Engineer: The target is an acylneuraminate cytidylyltransferase family protein from Actinomycetota.

Target sequence: MTNVLGLIPARGGSKSIPGKNLVDLGGRPLIAWTIESALNSSLSKVIVSTDSIEIATVCESLGAQVPFMRPEKISTDDSLSIDVVIHALDTLQEDFDSVMLLQPTSPFRSVSDIDDAIKLLFEADSVISVEAVGGKHPARMKFVDTDGYLVDPSFAEDVENMPRQQLSPLYIRSGAIYLTKVDSIRQRTFKGSKSKALIMPSSRSINIDSEFDLQIARALLAGGLL

Starting minibinder: MELNAENLSPKEKLQYIVAYRASNKAMKERIAKILGPNSEEEIDELIKQASKEELEEVVELGEFFLNYADFMKMTEEQKKEVRELLEKIRKRL

Backbone model:
Amino acid sequence: MTNVLGLIPARGGSKSIPGKNLVDLGGRPLIAWTIESALNSSLSKVIVSTDSIEIATVCESLGAQVPFMRPEKISTDDSLSIDVVIHALDTLQEDFDSVMLLQPTSPFRSVSDIDDAIKLLFEADSVISVEAVGGKHPARMKFVDTDGYLVDPSFAEDVENMPRQQLSPLYIRSGAIYLTKVDSIRQRTFKGSKSKALIMPSSRSINIDSEFDLQIARALLAGGLL
Amino acid sequence: MELNAENLSPKEKLQYIVAYRASNKAMKERIAKILGPNSEEEIDELIKQASKEELEEVVELGEFFLNYADFMKMTEEQKKEVRELLEKIRKRL
Repeated sequence: MTNVLGLIPARGGSKSIPGKNLVDLGGRPLIAWTIESALNSSLSKVIVSTDSIEIATVCESLGAQVPFMRPEKISTDDSLSIDVVIHALDTLQEDFDSVMLLQPTSPFRSVSDIDDAIKLLFEADSVISVEAVGGKHPARMKFVDTDGYLVDPSFAEDVENMPRQQLSPLYIRSGAIYLTKVDSIRQRTFKGSKSKALIMPSSRSINIDSEFDLQIARALLAGGLL
Repeated sequence: MELNAENLSPKEKLQYIVAYRASNKAMKERIAKILGPNSEEEIDELIKQASKEELEEVVELGEFFLNYADFMKMTEEQKKEVRELLEKIRKRL
């Protein structure tokens, strides 16, 4: 039996969207989407790490546990996610095989995404969710210097405006799922040496960092495109 | 630094009291470990100590909980207790 801790990190502060974790999305607080999918999954335990009594109160009402308040020293803009995970493990002092980090800013990951990640965690240190980069491929990227000129990075495309189907397929971390064995977490890595990909469709990979992202998420809900 | 009543401002204590009134059993127990017992006289004193701006923040928290009350599965008694505290605070505004 695999014992997987679901960990939802949720600070009260946010510069981009005030109160982001509790902002309305489809008539529910943003974090509620992540709590619901996590609680309906095969995760052994679901906890929230927060410094906010407001977030803690909402999360407990939804059935997620808030067994501690996150210390101030790891609740800053400079705090690393790995330190949040290590703090949770040290505080709970329960035996888990792995931890799944579930960021509230990726509300549309599904129960099956969570369960599939758990099934993929064999002969690997981690499973990390990704989505295809599509047209924003790194080969097409340019620097703009201080005088406004385009400058090629070392990974620039060899042929100007190369057709999309001729570019190598690449993926970017979606931010929706980081599932990592505790041994690797203790070595301060989410990826470890051997990491498997959970490939997610773009529609479930929306990451909410800005008001624009929030409006896209709302449009997807209204349009029934999830 | 560990959270306890000694390290909380009057505003923060009032926010914890609002959360207590809005909370289910598990969260009430957690808040009680941090805050300790609060009489109506202690609540009145906290209201006097907080600024009008700070009291507005406390009211905003209570209104947030009431707005999501059905989603949070708040009982009618919990809603009443939150409303009563907010009415008391509003009299000072």

Analyst: However plausible they seem, all the structures and binding effects here are computed, not measured.

Engineer: What does Met27Phe do in the binder's second helix?

Analyst: Predicted affinity increases, and this candidate becomes the reference. Methionine rests against the target's Ala56 and Glu60. Phenylalanine keeps both and adds Ile53 and Thr57, so its broad ring probably covers this face of the target helix more fully.

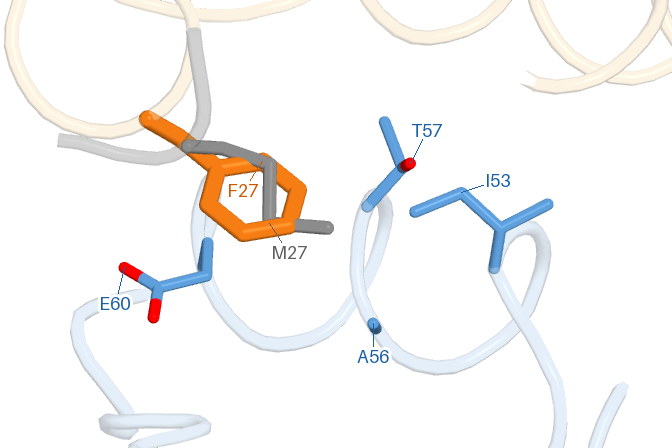
Met27Phe, with the old side chain in gray, the new one in orange, and target Ile53, Ala56, Thr57 and Glu60 in blue. These views use one predicted model apiece and draw its polar contacts as dashes; some don't hold up in repeat predictions, and the text doesn't count them.

Engineer: And Phe27Ala at the same position?

Analyst: Predicted affinity decreases sharply. A methyl group cannot span target Ile53 through Glu60 as the ring does, but no reliable binding arrangement emerges, so that explanation is tentative.

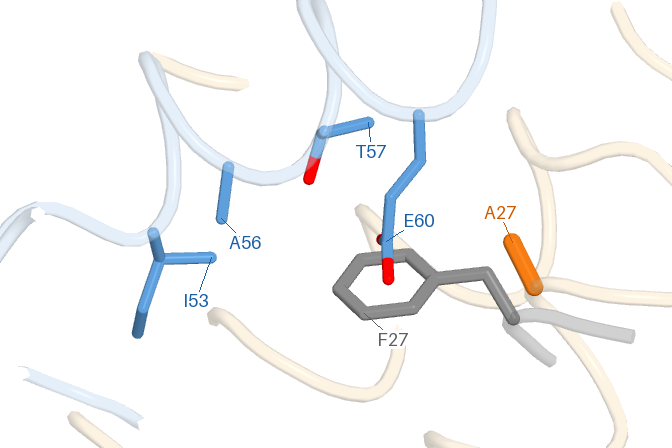
Phe27Ala beside target Ile53, Ala56, Thr57 and Glu60.

Engineer: What about Phe71Trp, in the binder's fourth helix?

Analyst: It decreases predicted affinity. Tryptophan retains phenylalanine's contacts with target Arg28, Pro29, Ala32 and Leu62 and also reaches Val58. The extra contact doesn't explain a loss, though the bulkier ring may be harder to accommodate.

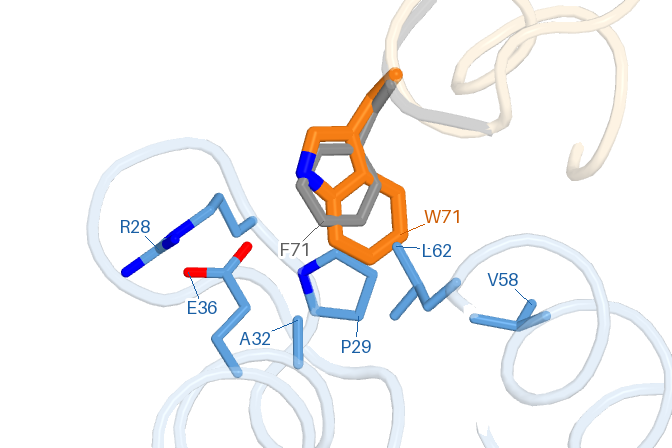
Phe71Trp with target Arg28, Pro29, Ala32, Val58 and Leu62.

Engineer: How does Leu61Arg fare, earlier in that helix?

Analyst: Predicted affinity is about the same, so the reference keeps leucine. Both side chains lie against target Glu54, and arginine forms no salt bridge despite its opposite charge. Elsewhere, binder Met1 loses contact with target Phe68.

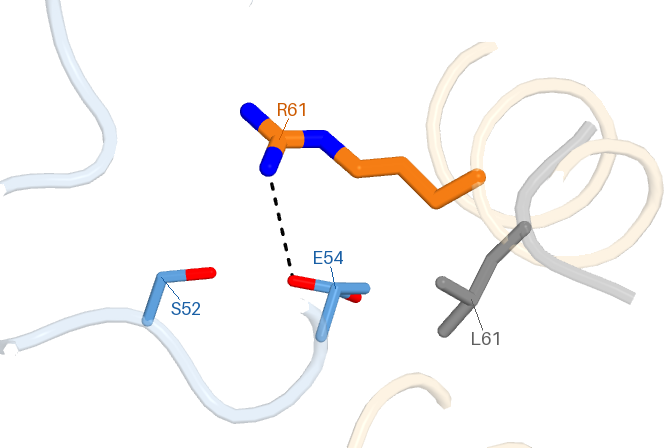
Leu61Arg near target Ser52 and Glu54.

Engineer: Back in the second helix, what happens with Phe27His?

Analyst: Predicted affinity decreases. Histidine still meets target Ala56, Thr57 and Glu60 and hydrogen-bonds to Thr57, but gives up Ile53. Binder Met1 and Tyr68 also leave target Phe68 and Arg28, respectively. The new bond apparently doesn't repay the lost packing.

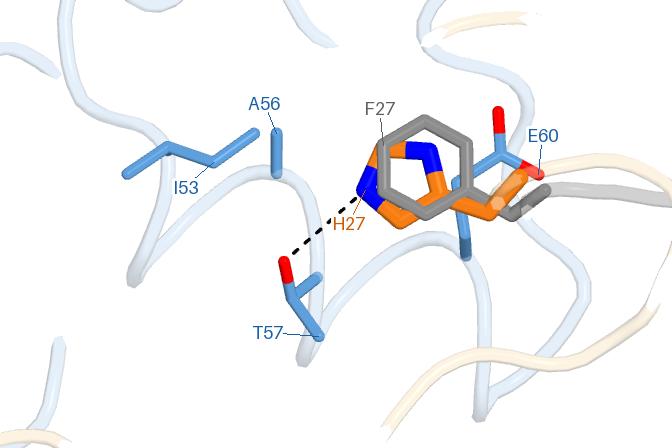
Phe27His alongside target Ile53, Ala56, Thr57 and Glu60.

Engineer: Phe65Tyr adds a hydroxyl in the fourth helix. What follows?

Analyst: A decrease in predicted affinity. Phenylalanine sits against target Glu54 and Thr57, whereas tyrosine keeps Thr57, hydrogen-bonding to it, and loses Glu54. Taking a hydroxyl out of water has a cost that this bond may not cover.

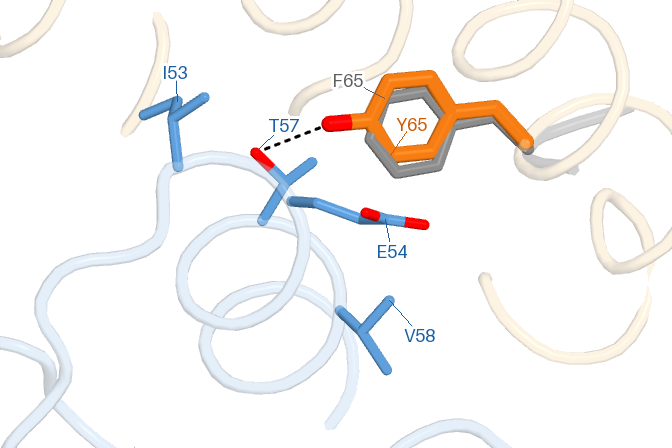
Phe65Tyr with target Ile53, Glu54, Thr57 and Val58.

Engineer: What does Phe27Gly do?

Analyst: Here predicted affinity decreases. The ring's packing is gone, and glycine only grazes target Glu60. Other binder contacts rearrange: Gln15 replaces Ala19 against target Ile53, Asn24 gains a hydrogen bond to the target backbone at Glu60, and Arg30 loses its own at Val66. These shifts seem insufficient to replace the ring.

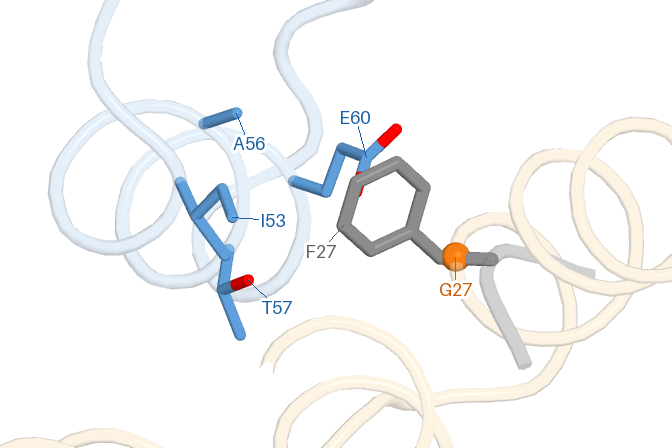
Phe27Gly facing target Ile53, Ala56, Thr57 and Glu60.

Engineer: And Met1Tyr, in the binder's N-terminal loop?

Analyst: There is a large decrease in predicted affinity. Methionine touches target Pro67, Phe68, Thr91 and Leu92. A rigid ring may fit there less well than a flexible chain, but this candidate can't be placed with confidence, so the cause is uncertain.

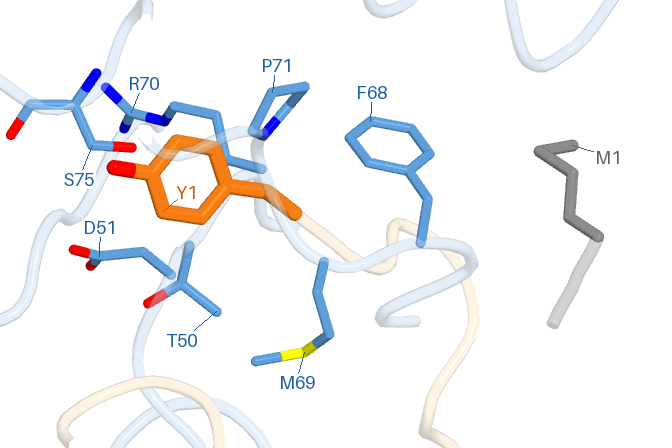
Met1Tyr, overlaid on the reference's pose, with nearby target residues including Phe68, Met69, Arg70 and Pro71.

Engineer: How does Phe27Val compare with the reference?

Analyst: Predicted affinity holds roughly level, and phenylalanine stays. Valine contacts target Ser61 instead of the ring's partners. Binder Met1 gains a backbone hydrogen bond with target Met69, while binder Leu3 and Glu12 reach target Val66 and Ile53, respectively. This altered arrangement may offset the losses, which include binder Arg30's bond to target Val66.

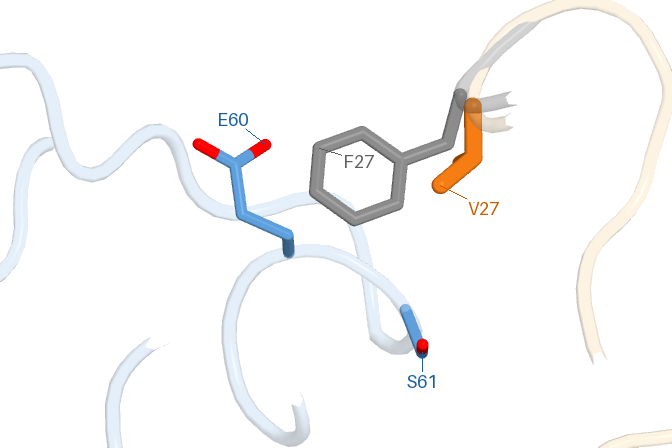
Phe27Val near target Glu60 and Ser61, with the old binder overlaid on the new pose.

Engineer: What about Met72Asn in the fourth helix?

Analyst: Predicted affinity decreases markedly. Methionine lies across target Thr57, Val58 and Ser61, while the shorter, polar asparagine merely brushes Ser61 and Leu62. Binder Ala19 and Phe27 also lose target Ile53, although other contacts form. The long nonpolar chain probably helps seat the binder.

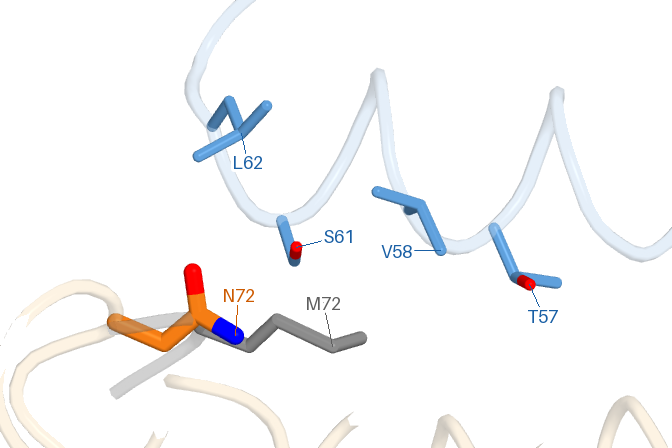
Met72Asn beside target Thr57, Val58, Ser61 and Leu62.

Engineer: What comes of Asn24Tyr, in the loop before the binder's second helix?

Analyst: The mutation greatly decreases predicted affinity. In the reference, asparagine only skims target Glu60 and Ser61, whereas tyrosine hydrogen-bonds to the Ser61 backbone. These contacts don't account for the loss.

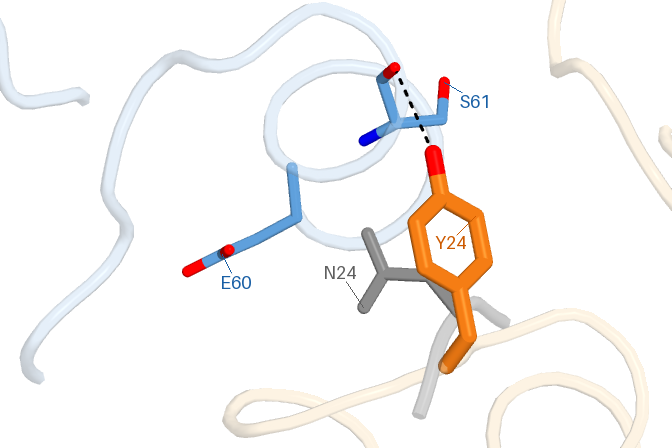
Asn24Tyr next to target Glu60 and Ser61.

Engineer: And Phe71Ile in the fourth helix?

Analyst: Predicted affinity increases, making Met27Phe/Phe71Ile the reference. Isoleucine keeps target Arg28 but drops Pro29, Ala32 and Leu62, and binder Met1 leaves target Phe68. Lost contacts don't explain a gain, but together with the tryptophan result, this suggests the position prefers less bulk.

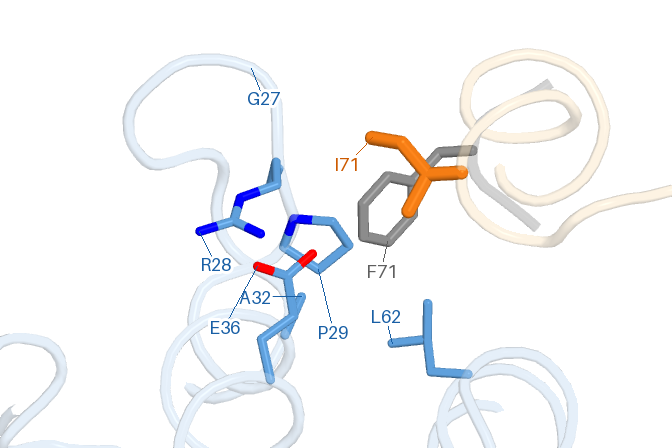
Phe71Ile with target Arg28, Pro29, Ala32 and Leu62.

Engineer: One helical turn earlier, what does Tyr68Asn do?

Analyst: It leaves predicted affinity essentially unchanged and isn't carried forward. Tyrosine hydrogen-bonds to target Asp24 and leans on Arg28 and Pro29, while asparagine finds no lasting partner. Binder Ile71 shifts from target Arg28 to Pro29, and binder Phe64 loses target Val58. Why these losses cost so little is unclear.

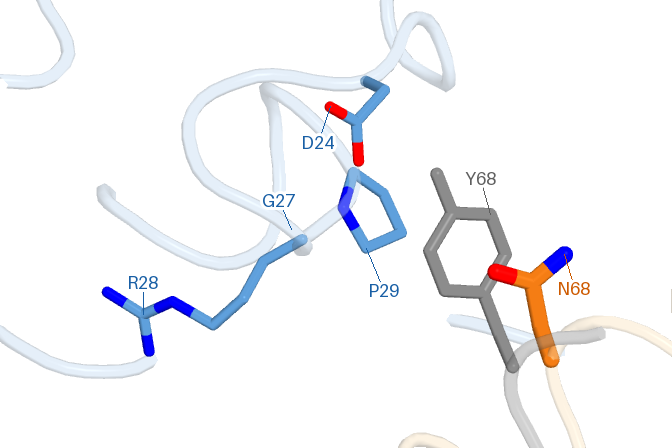
Tyr68Asn near target Asp24, Gly27, Arg28 and Pro29.

Engineer: How does the Phe27Leu candidate do?

Analyst: Its predicted affinity decreases. Leucine holds target Thr57 and Glu60 but misses Ile53 and Ala56, while binder Asn24 gains a hydrogen bond to the target's Glu60 backbone. Hydrophobicity alone seems not to reproduce the ring's fit.

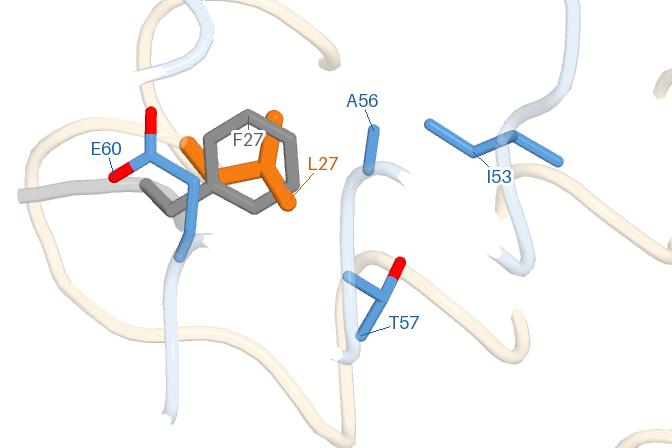
Phe27Leu beside target Ile53, Ala56, Thr57 and Glu60.

Engineer: What is the effect of Tyr68Phe?

Analyst: Predicted affinity decreases. Without the hydroxyl, the ring loses the bond to target Asp24 and the contact with Arg28, keeping Pro29. Asparagine also lacks that bond yet is tolerated, so perhaps a ring suits this polar spot only when it carries a hydroxyl.

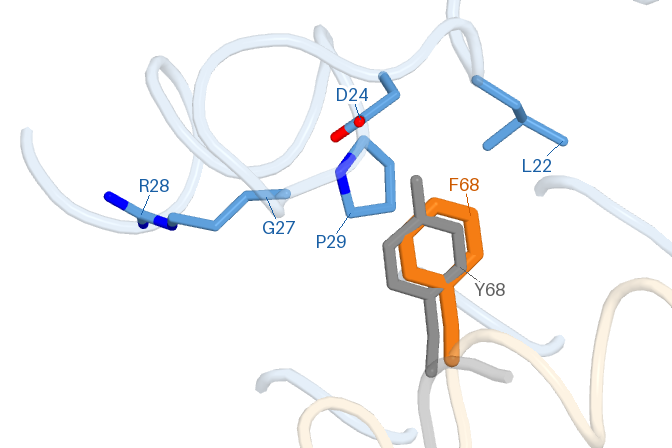
Tyr68Phe with target Asp24, Arg28 and Pro29.

Engineer: And Leu61Met, in the same helix?

Analyst: With methionine, predicted affinity increases, and the mutation joins the reference. It keeps leucine's contact with target Glu54 and extends to Ile53. The unbranched, nonpolar chain probably benefits from hydrophobic surface that neither leucine nor arginine engages.

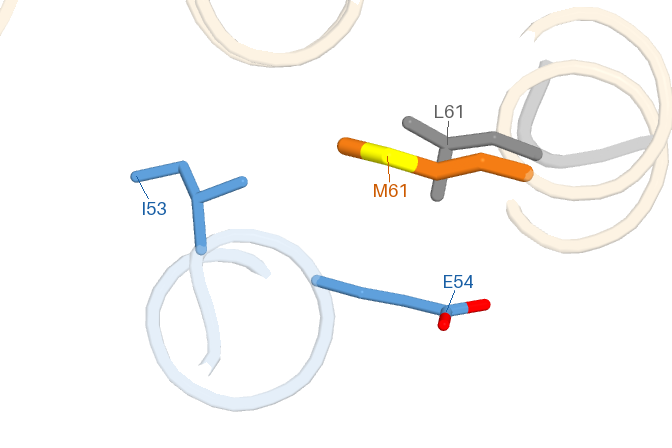
Leu61Met alongside target Ile53 and Glu54.

Engineer: Which candidate is best overall?

Analyst: Met27Phe/Leu61Met/Phe71Ile, with a large increase in predicted affinity over the start and a confidently modelled interface.

Its sequence: MELNAENLSPKEKLQYIVAYRASNKAFKERIAKILGPNSEEEIDELIKQASKEELEEVVEMGEFFLNYADIMKMTEEQKKEVRELLEKIRKRL

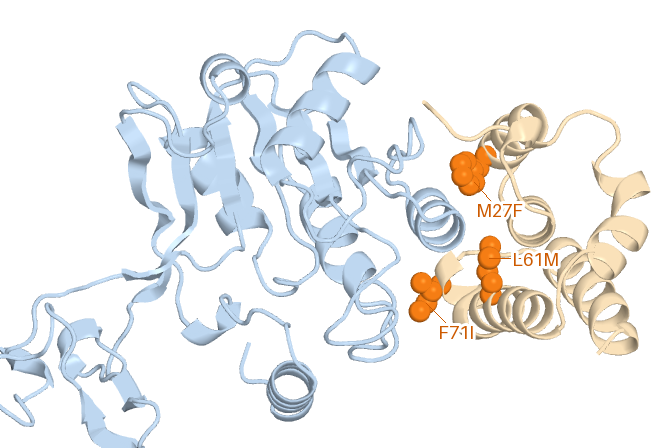
The final complex, with the target in pale blue, the binder in pale orange, and the Met27Phe/Leu61Met/Phe71Ile side chains as orange spheres.

Engineer: So what does this target want from a binder?

Analyst: The predictions favor nonpolar coverage of the target helix from Ile53 to Ser61, supplied by binder Phe27, Met61, Phe65 and Met72. At binder position 27, only valine matches phenylalanine, and it does so with rearranged contacts. Beside the target's Asp24 to Pro29 loop, they favor isoleucine over an aromatic ring at binder position 71, and tyrosine or asparagine over phenylalanine at 68. Binder Tyr16, Ala19 and Phe64 add packing, and Arg30 forms a salt bridge with target Glu60, though no mutation tests these.

On the binder, the predictions argue most strongly against alanine at 27, asparagine at 72, and tyrosine at 1 or 24. They also discourage trading packing for a hydrogen bond to target Thr57, as histidine at 27 and tyrosine at 65 both do.